# Sequence variants of a minibinder against profilin

The target was profilin from Cypriniformes.

Target sequence: MNPFPRLLEDCLINTNNVESAAIIVSKTKNITGACNYTDSPEQTQKFLDAFKHLEATRRRGLVFRDQLYVCVRADQHSIYTKREGHGLILVKTSLYLIVATYSEDMYPSICVEAVEKLGK

Starting binder sequence: GAFELLRMYLRGMELLLRIENAEEELAEEESSGGSSSTSAATMAKVRASKKRNQRARRKAKRKFQAKLAEYERRRQ

Folding the sequences together gives this model.
Amino acid sequence: MNPFPRLLEDCLINTNNVESAAIIVSKTKNITGACNYTDSPEQTQKFLDAFKHLEATRRRGLVFRDQLYVCVRADQHSIYTKREGHGLILVKTSLYLIVATYSEDMYPSICVEAVEKLGK
Amino acid sequence: GAFELLRMYLRGMELLLRIENAEEELAEEESSGGSSSTSAATMAKVRASKKRNQRARRKAKRKFQAKLAEYERRRQ
Repeated sequence: MNPFPRLLEDCLINTNNVESAAIIVSKTKNITGACNYTDSPEQTQKFLDAFKHLEATRRRGLVFRDQLYVCVRADQHSIYTKREGHGLILVKTSLYLIVATYSEDMYPSICVEAVEKLGK
Repeated sequence: GAFELLRMYLRGMELLLRIENAEEELAEEESSGGSSSTSAATMAKVRASKKRNQRARRKAKRKFQAKLAEYERRRQ
């Protein structure tokens, strides 16, 4: 039995400030584990491209599930974006991309802290 | 806790990816016909590093499985 979704749920989702999360191998775009998250390799490539073009990401934001998310900040390690009461947080290491979302009634700072801690 | 277990899992995955990268490098060198003594020495170092990472991964996996079993017992 793969324990990874359970651990991700216990670590992030059960804080009640992370709506969905995934850890994706950057090279292959394979999702190694996820909670409430499904998406295509095309969406993953857009995330990776956003890290390659940080200035464009800061200006233009990032399209996620056909919705434009405005960039709050972006650097080589992390990209924070939001759309109304929803947020998309990306943290990238040399080998992984960590994706997390938050929604209404969640504290964005707590979501960000949990994801950044995992990506250290 | 769950956080520590997750980081242990990711460490194991990192070791696996390093092993796979080494396997690719060795296969590419074999295909291209590397013939210099410098190339041979470099490939010997890649093989040694791969073996060290393989041993580390097996150890990390055993440690993770033991900790996971303990964690799951406490949750029940």

All structures and binding effects described here, however plausible, were computed rather than measured.

## Step 1. Leu10Arg/Gly12Met

Compared with the starting design, Leu10Arg/Gly12Met was computed to be negative for binding. Leu10, in the binder's first helix, had packed against target Phe4, Ile23, Tyr96 and Leu118, whereas binder Gly12 had no lasting contact. The variant could not be placed reliably on the target. A charge among these hydrophobic side chains was the likely problem, although the two mutations were not separated.

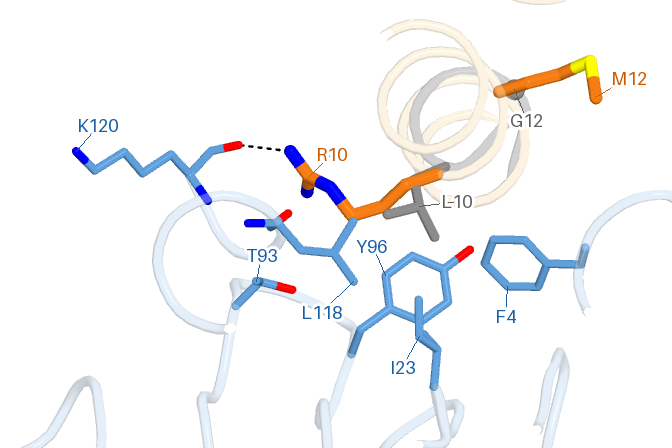
Leu10Arg/Gly12Met, with old side chains in gray, new ones in orange and target residues, including Phe4, Ile23, Tyr96 and Leu118, in blue. In every panel, a dashed line is a polar contact in that particular model; the discussion ignores those that don't recur across predictions.

## Step 2. Leu10Ser

As far as predicted binding went, Leu10Ser was detrimental. Again the model found no convincing bound arrangement. Serine is small and polar, so it probably could not cover the hydrophobic target surface that leucine had occupied. The starting design remained the running best.

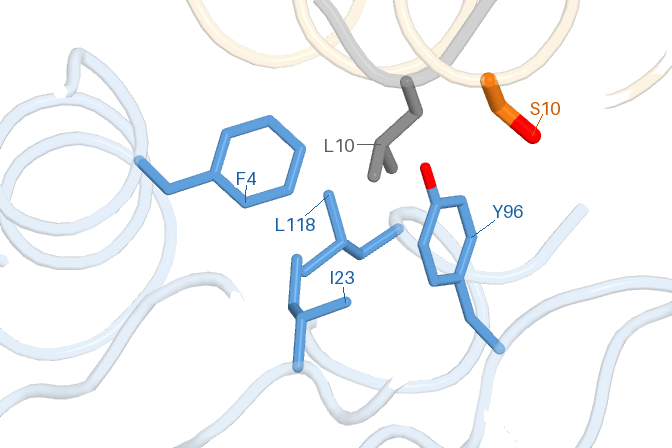
Leu10Ser, with target Phe4, Ile23, Tyr96 and Leu118.

## Step 3. Lys67Met

The Lys67Met variant showed about the same predicted affinity as the running best. Neither side chain at this site in the binder's second helix kept contact with the target. Binder Met13 picked up a contact with target Thr32, without evident benefit, and the mutation was not retained.

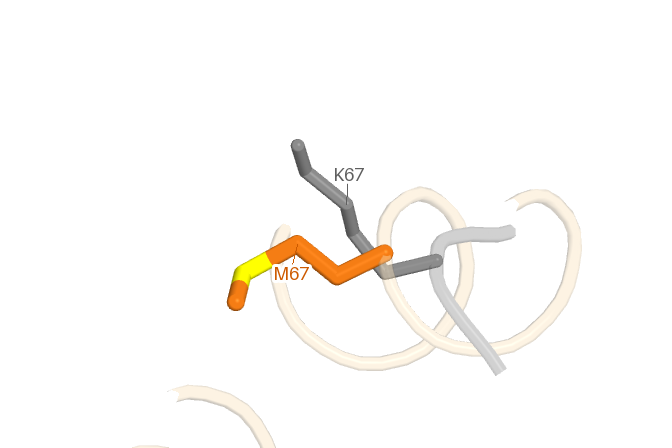
Lys67Met, with no target residue near enough to be drawn.

## Step 4. Ala44Lys

The binder bearing Ala44Lys was predicted to engage the target about as tightly as the running best. This second-helix position had no persistent target contact before or after, so the added charge presumably had little to act on. The starting design was kept.

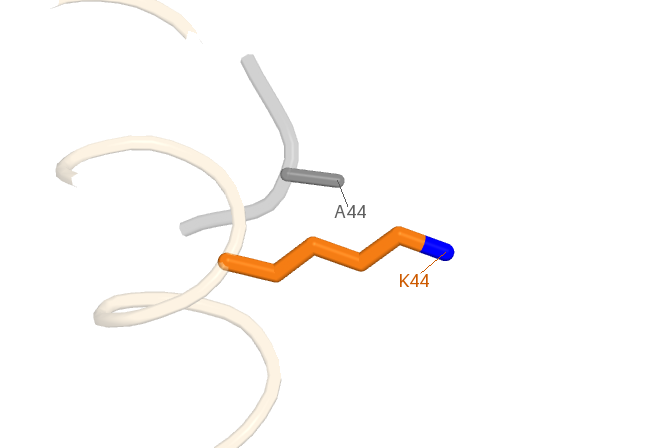
Ala44Lys, with no target residue within drawing range.

## Step 5. Phe3Met/Arg75Gln

Phe3Met/Arg75Gln was predicted to enhance binding, and it became the running best. In the binder's first helix, Met3 packed against target Cys11, Lys117 and Leu118, as phenylalanine had. Near the end of the second helix, Arg75 had formed a salt bridge with target Asp10 but also lay close to the positive charge of target Arg6; glutamine gave up both interactions. Binder Met13 also reached target Thr32.

A better fit of the flexible methionine or relief of charge repulsion could explain the gain, but neither mutation was tested alone.

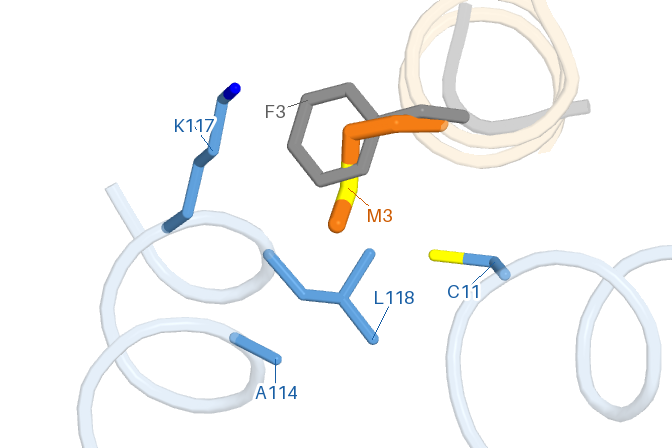
Phe3Met, with target Cys11, Ala114, Lys117 and Leu118.

## Step 6. Met13Leu

Against the running best, the computed effect of Met13Leu was positive, and the mutation was carried forward. Methionine at this first-helix position had rested on target Thr32 and Tyr96, whereas leucine only grazed those residues and target Ile23. The contacts therefore did not explain the gain. One possibility is that leucine, with fewer rotatable bonds, lost less freedom on binding.

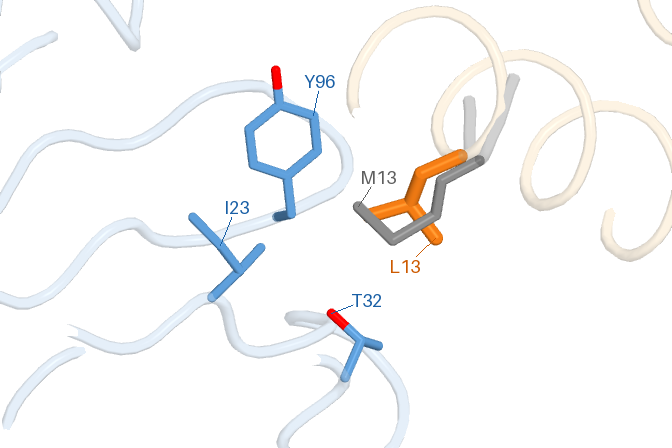
Met13Leu, with target Ile23, Thr32 and Tyr96.

## Step 7. Leu68Gly

For modelled binding, Leu68Gly was detrimental. Leu68, in the binder's second helix, had packed against target Pro3, while glycine merely brushed target Met1. Binder Ala2 lost its contacts with target Asp10 and Cys11, and binder Met3 lost target Lys117. New contacts from binder Tyr9 to target Leu7 and binder Leu13 to target Phe4 evidently did not compensate. Besides removing a side chain, glycine may have loosened the helix.

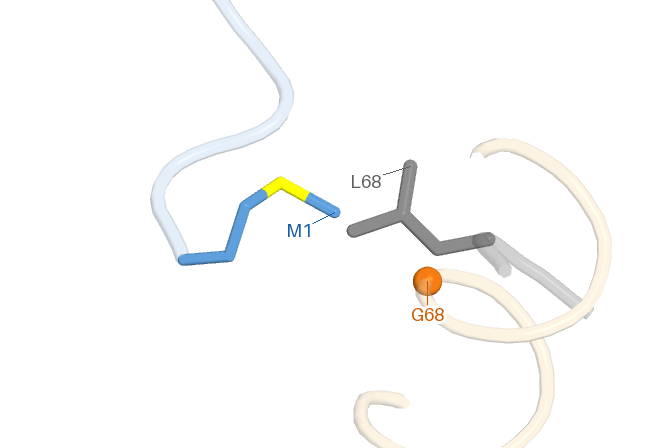
Leu68Gly, with the old binder laid onto the new pose and target Met1 drawn.

## Step 8. Ala2Asn/Leu6Ala

The Ala2Asn/Leu6Ala variant showed a large loss of predicted affinity. At the start of the binder's first helix, Ala2 had touched target Asp10 and Cys11, and asparagine kept only Asp10. Binder Leu6 had contacted target Phe4, Leu7, Leu8, Cys11 and Leu118, and alanine kept only Leu7. Binder Phe64 also lost target Pro3 and Leu7, while binder Tyr9 and Leu13 gained the same contacts as in step 7. This comparison alone could not assign the loss to either mutation.

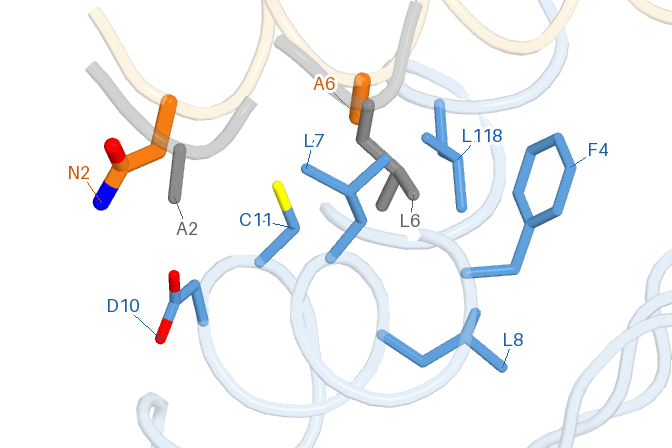
Ala2Asn/Leu6Ala, with target Phe4, Leu7, Leu8, Asp10, Cys11 and Leu118.

## Step 9. Ser31Glu/Leu68Gly

The binder bearing Ser31Glu/Leu68Gly was expected to engage the target less tightly than the running best. Position 31, in the first helix, made no stable target contact as serine or glutamate. Binder Gly68 again gave up the packing on target Pro3, and binder Ala2 and Leu6 also lost contacts. Given step 7, the glycine was probably enough to account for the decline.

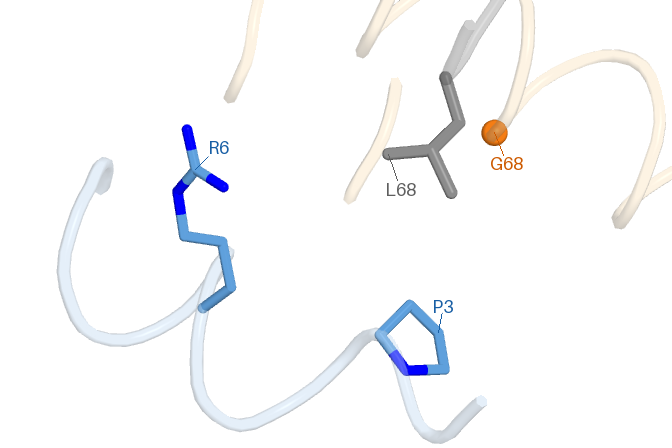
Leu68Gly, with target Pro3 and Arg6.

## Step 10. Arg7Trp/Glu24Thr

The prediction for Arg7Trp/Glu24Thr was reduced binding. Binder Arg7 had hydrogen-bonded to the backbone of target Lys117 and packed against target Leu118. Tryptophan reversed these roles, packing against Lys117 and bonding to the Leu118 backbone. Farther along the first helix, threonine removed the salt bridge between binder Glu24 and target Lys27. Either change could have contributed.

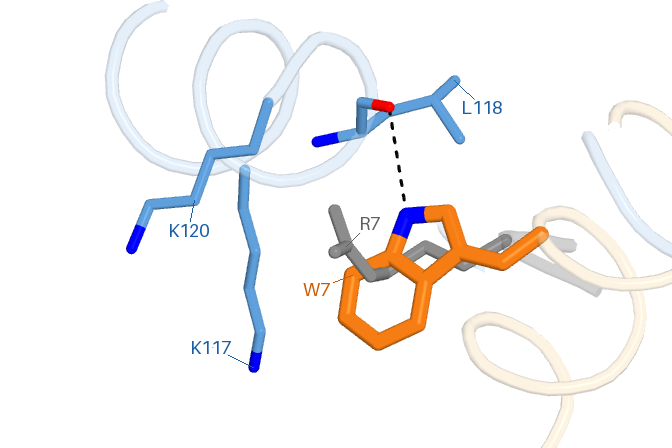
Arg7Trp, with target Lys117, Leu118 and Lys120.

## Step 11. Arg18Val

Relative to the running best, Arg18Val was computed to be strongly negative for binding. Arg18, in the binder's first helix, had lain against target Leu95, which the shorter valine scarcely reached. This change seemed modest for so large an effect. Valine is branched at its beta carbon and favors helices less than arginine does, which may have added to the cost.

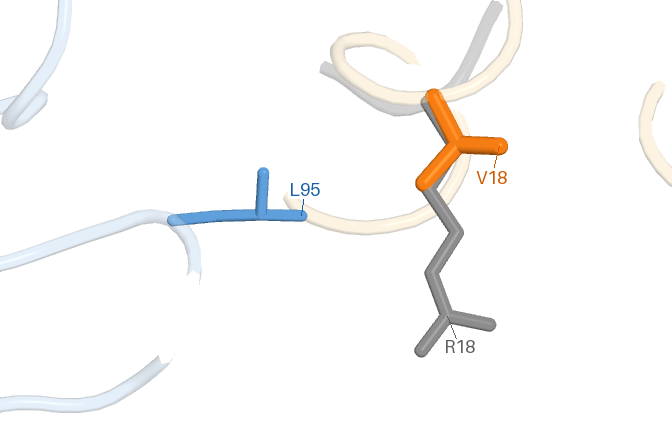
Arg18Val, with target Leu95.

## Step 12. Leu6Tyr/Leu10Met

In terms of predicted binding, Leu6Tyr/Leu10Met was detrimental. The two binder leucines, one helical turn apart, had shared the hydrophobic surface around target Phe4 and Leu118. The variant adopted a different pose, in which neither new side chain held a target contact. The bulky tyrosine may not have fitted the original arrangement, but its effect was not isolated.

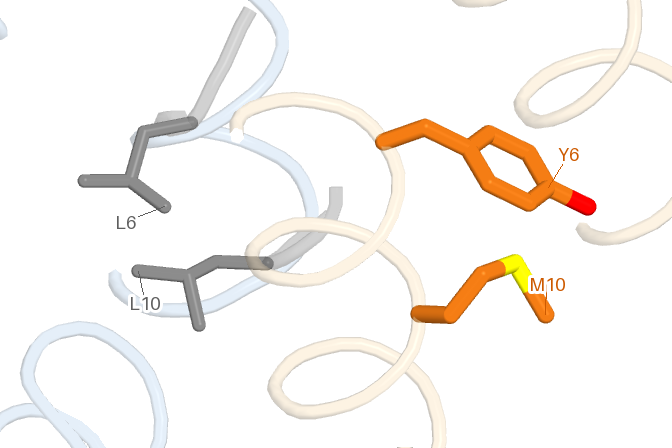
Leu6Tyr/Leu10Met, with the old binder laid onto the new pose and no target residue close enough to draw.

## Step 13. Tyr9Met

The Tyr9Met variant suffered a large drop in predicted affinity. Tyr9, in the binder's first helix, had packed against target Phe4, and with methionine no dependable pose emerged. The broad, rigid aromatic ring may have offered a packing surface that a flexible chain could not reproduce.

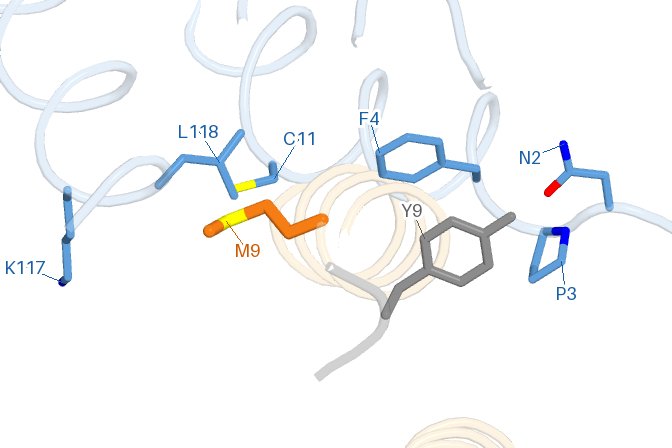
Tyr9Met laid onto the earlier design's pose, with target residues including Asn2, Pro3 and Phe4.

## Step 14. Glu14Leu

The binder bearing Glu14Leu was predicted to engage the target far less tightly than the running best. Glu14, in the binder's first helix, had packed against target Leu95, and the variant's position on the target was uncertain. A hydrophobic neighbor might seem to invite leucine, so that contact did not explain the loss. Glutamate may have served by packing with its methylene groups while keeping its charged tip in water.

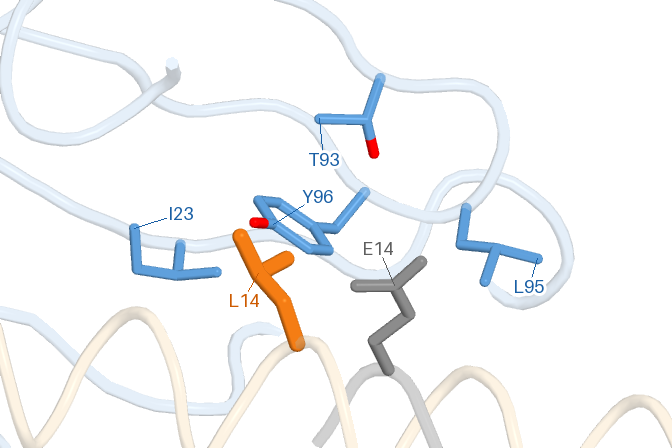
Glu14Leu laid onto the earlier design's pose, with target Ile23, Thr93, Leu95 and Tyr96.

## Step 15. Leu10Gly/Leu17Phe

Leu10Gly/Leu17Phe was predicted to reduce binding greatly. The model did not settle on a trustworthy complex. Glycine removed the binder side chain that had covered target Phe4, Ile23, Tyr96 and Leu118, while phenylalanine added bulk where binder Leu17 had met target Val25 and Leu95. The result agreed with earlier losses at position 10, but left the effect of Leu17Phe alone unknown.

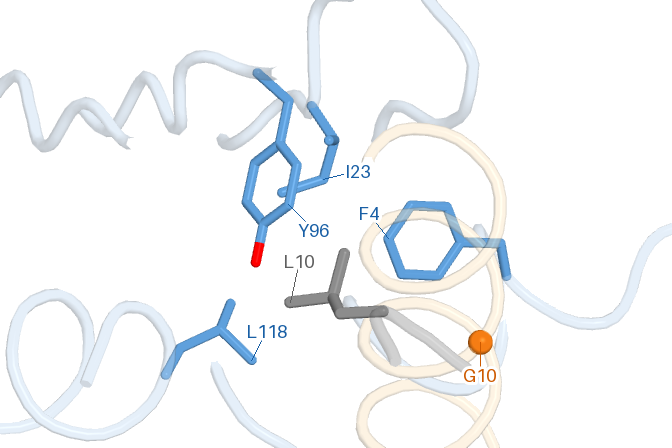
Leu10Gly laid onto the earlier design's pose, with target Phe4, Ile23, Tyr96 and Leu118.

## Step 16. Leu6Met/Glu14Tyr

Set against the running best, Leu6Met/Glu14Tyr had a strongly negative computed effect on binding. Binder Leu6 had sat among target Phe4, Leu7, Leu8, Cys11 and Leu118, and binder Glu14 against target Leu95. No reliable pose remained from which to read new contacts. The resemblance to step 14 suggested a cost of losing glutamate, although methionine may also have contributed.

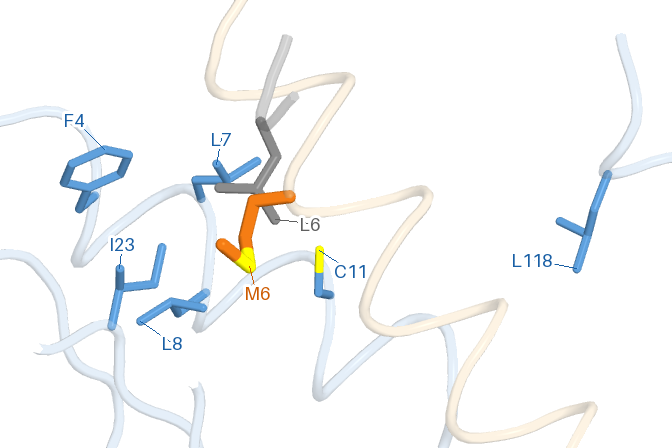
Leu6Met, with target Phe4, Leu7, Leu8, Cys11, Ile23 and Leu118.

## Step 17. Leu6Ala

For predicted binding, Leu6Ala was highly beneficial, and the variant became the running best. Alanine only lightly touched target Phe4, Leu7, Cys11 and Leu118, while binder Arg7 gained a hydrogen bond to the backbone of target Lys120. Despite its extensive contacts, leucine may have crowded the interface, with alanine letting the first helix seat better.

Step 8 had tested the same mutation on the same background, together with Ala2Asn. Its large loss could now be traced to binder Asn2, at least in the presence of Ala6. A harmful partner had masked a favorable mutation.

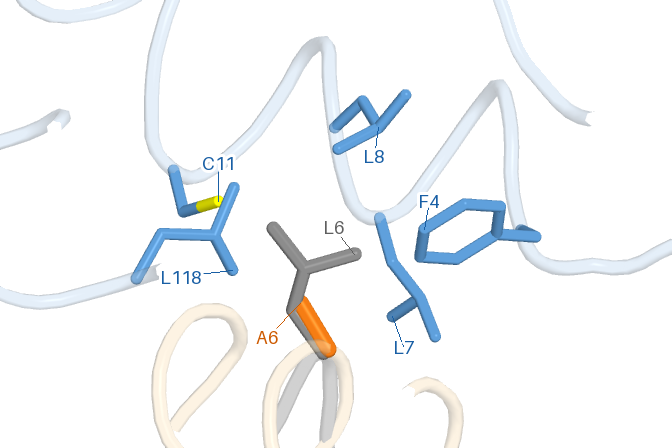
Leu6Ala, with target Phe4, Leu7, Leu8, Cys11 and Leu118.

## Step 18. Leu68Phe

The Leu68Phe variant showed a loss of predicted affinity. Phenylalanine preserved the contact with target Pro3 and extended to target Met1, Arg6 and Leu7, so lost packing at this site was not the explanation. Since glycine had also been unfavorable here, the position appeared to suit a hydrophobic side chain of intermediate size.

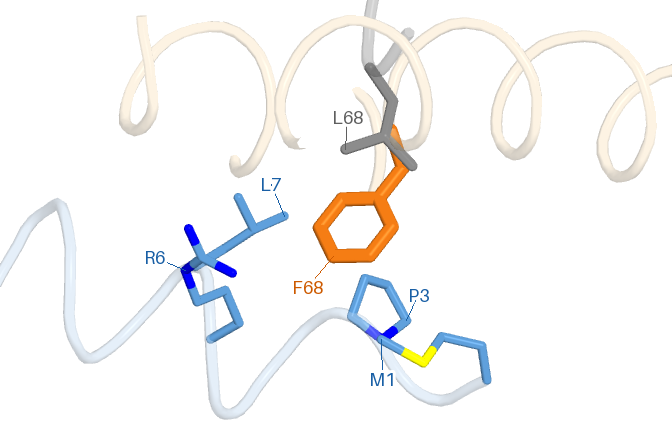
Leu68Phe, with target Met1, Pro3, Arg6 and Leu7.

## The final design

The best design overall came from step 17 and carried Phe3Met/Leu6Ala/Met13Leu/Arg75Gln. Its predicted binding was far better than that of the starting design, and its interface was modelled with confidence.

Final binder sequence: GAMELARMYLRGLELLLRIENAEEELAEEESSGGSSSTSAATMAKVRASKKRNQRARRKAKRKFQAKLAEYERRQQ

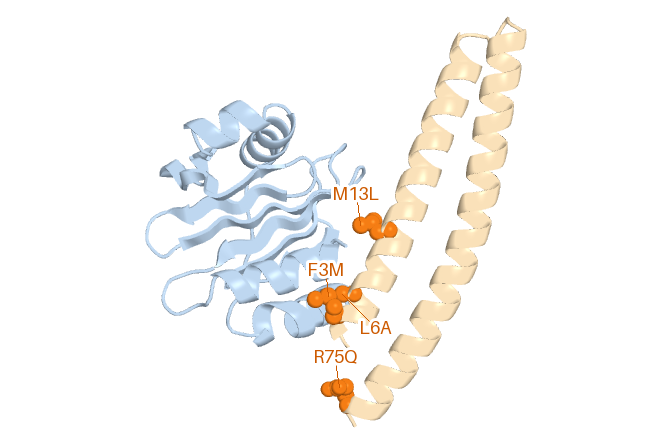
The whole final complex, with the target in pale blue, the binder in pale orange and side chains that differ from the start as orange spheres.

## What this target wants from a binder

The predictions favored a first helix with a hydrophobic face of carefully matched sizes. Binder Leu10 covered target Phe4, Ile23, Tyr96 and Leu118, and binder Tyr9 packed against target Phe4 and hydrogen-bonded to target Asn2. Alanine was preferred at binder positions 2 and 6, and leucine at 13. Binder Met3 lay against target Cys11, Ala114, Lys117 and Leu118, though it was tested only together with Gln75.

Farther along, binder Glu14, Leu17 and Arg18 gathered around target Leu95, while binder Asn21 and Glu24 supplied polar and acidic partners for target Lys27. On the second helix, hydrophobic Phe64 and Leu68 covered target Pro3, binder Tyr71 hydrogen-bonded to target Asp10, and binder Glu72 formed a salt bridge with target Arg6.

The predictions disfavored polar or very small residues at binder position 10, bulk at 6, asparagine at 2 alongside Ala6, methionine at 9, leucine at 14, valine at 18, and glycine or phenylalanine at 68. Single mutations outside the interface, at 44 and 67, made little difference. At positions 6, 13 and 68, the side chain with the best predicted binding was not the one that touched the most target surface.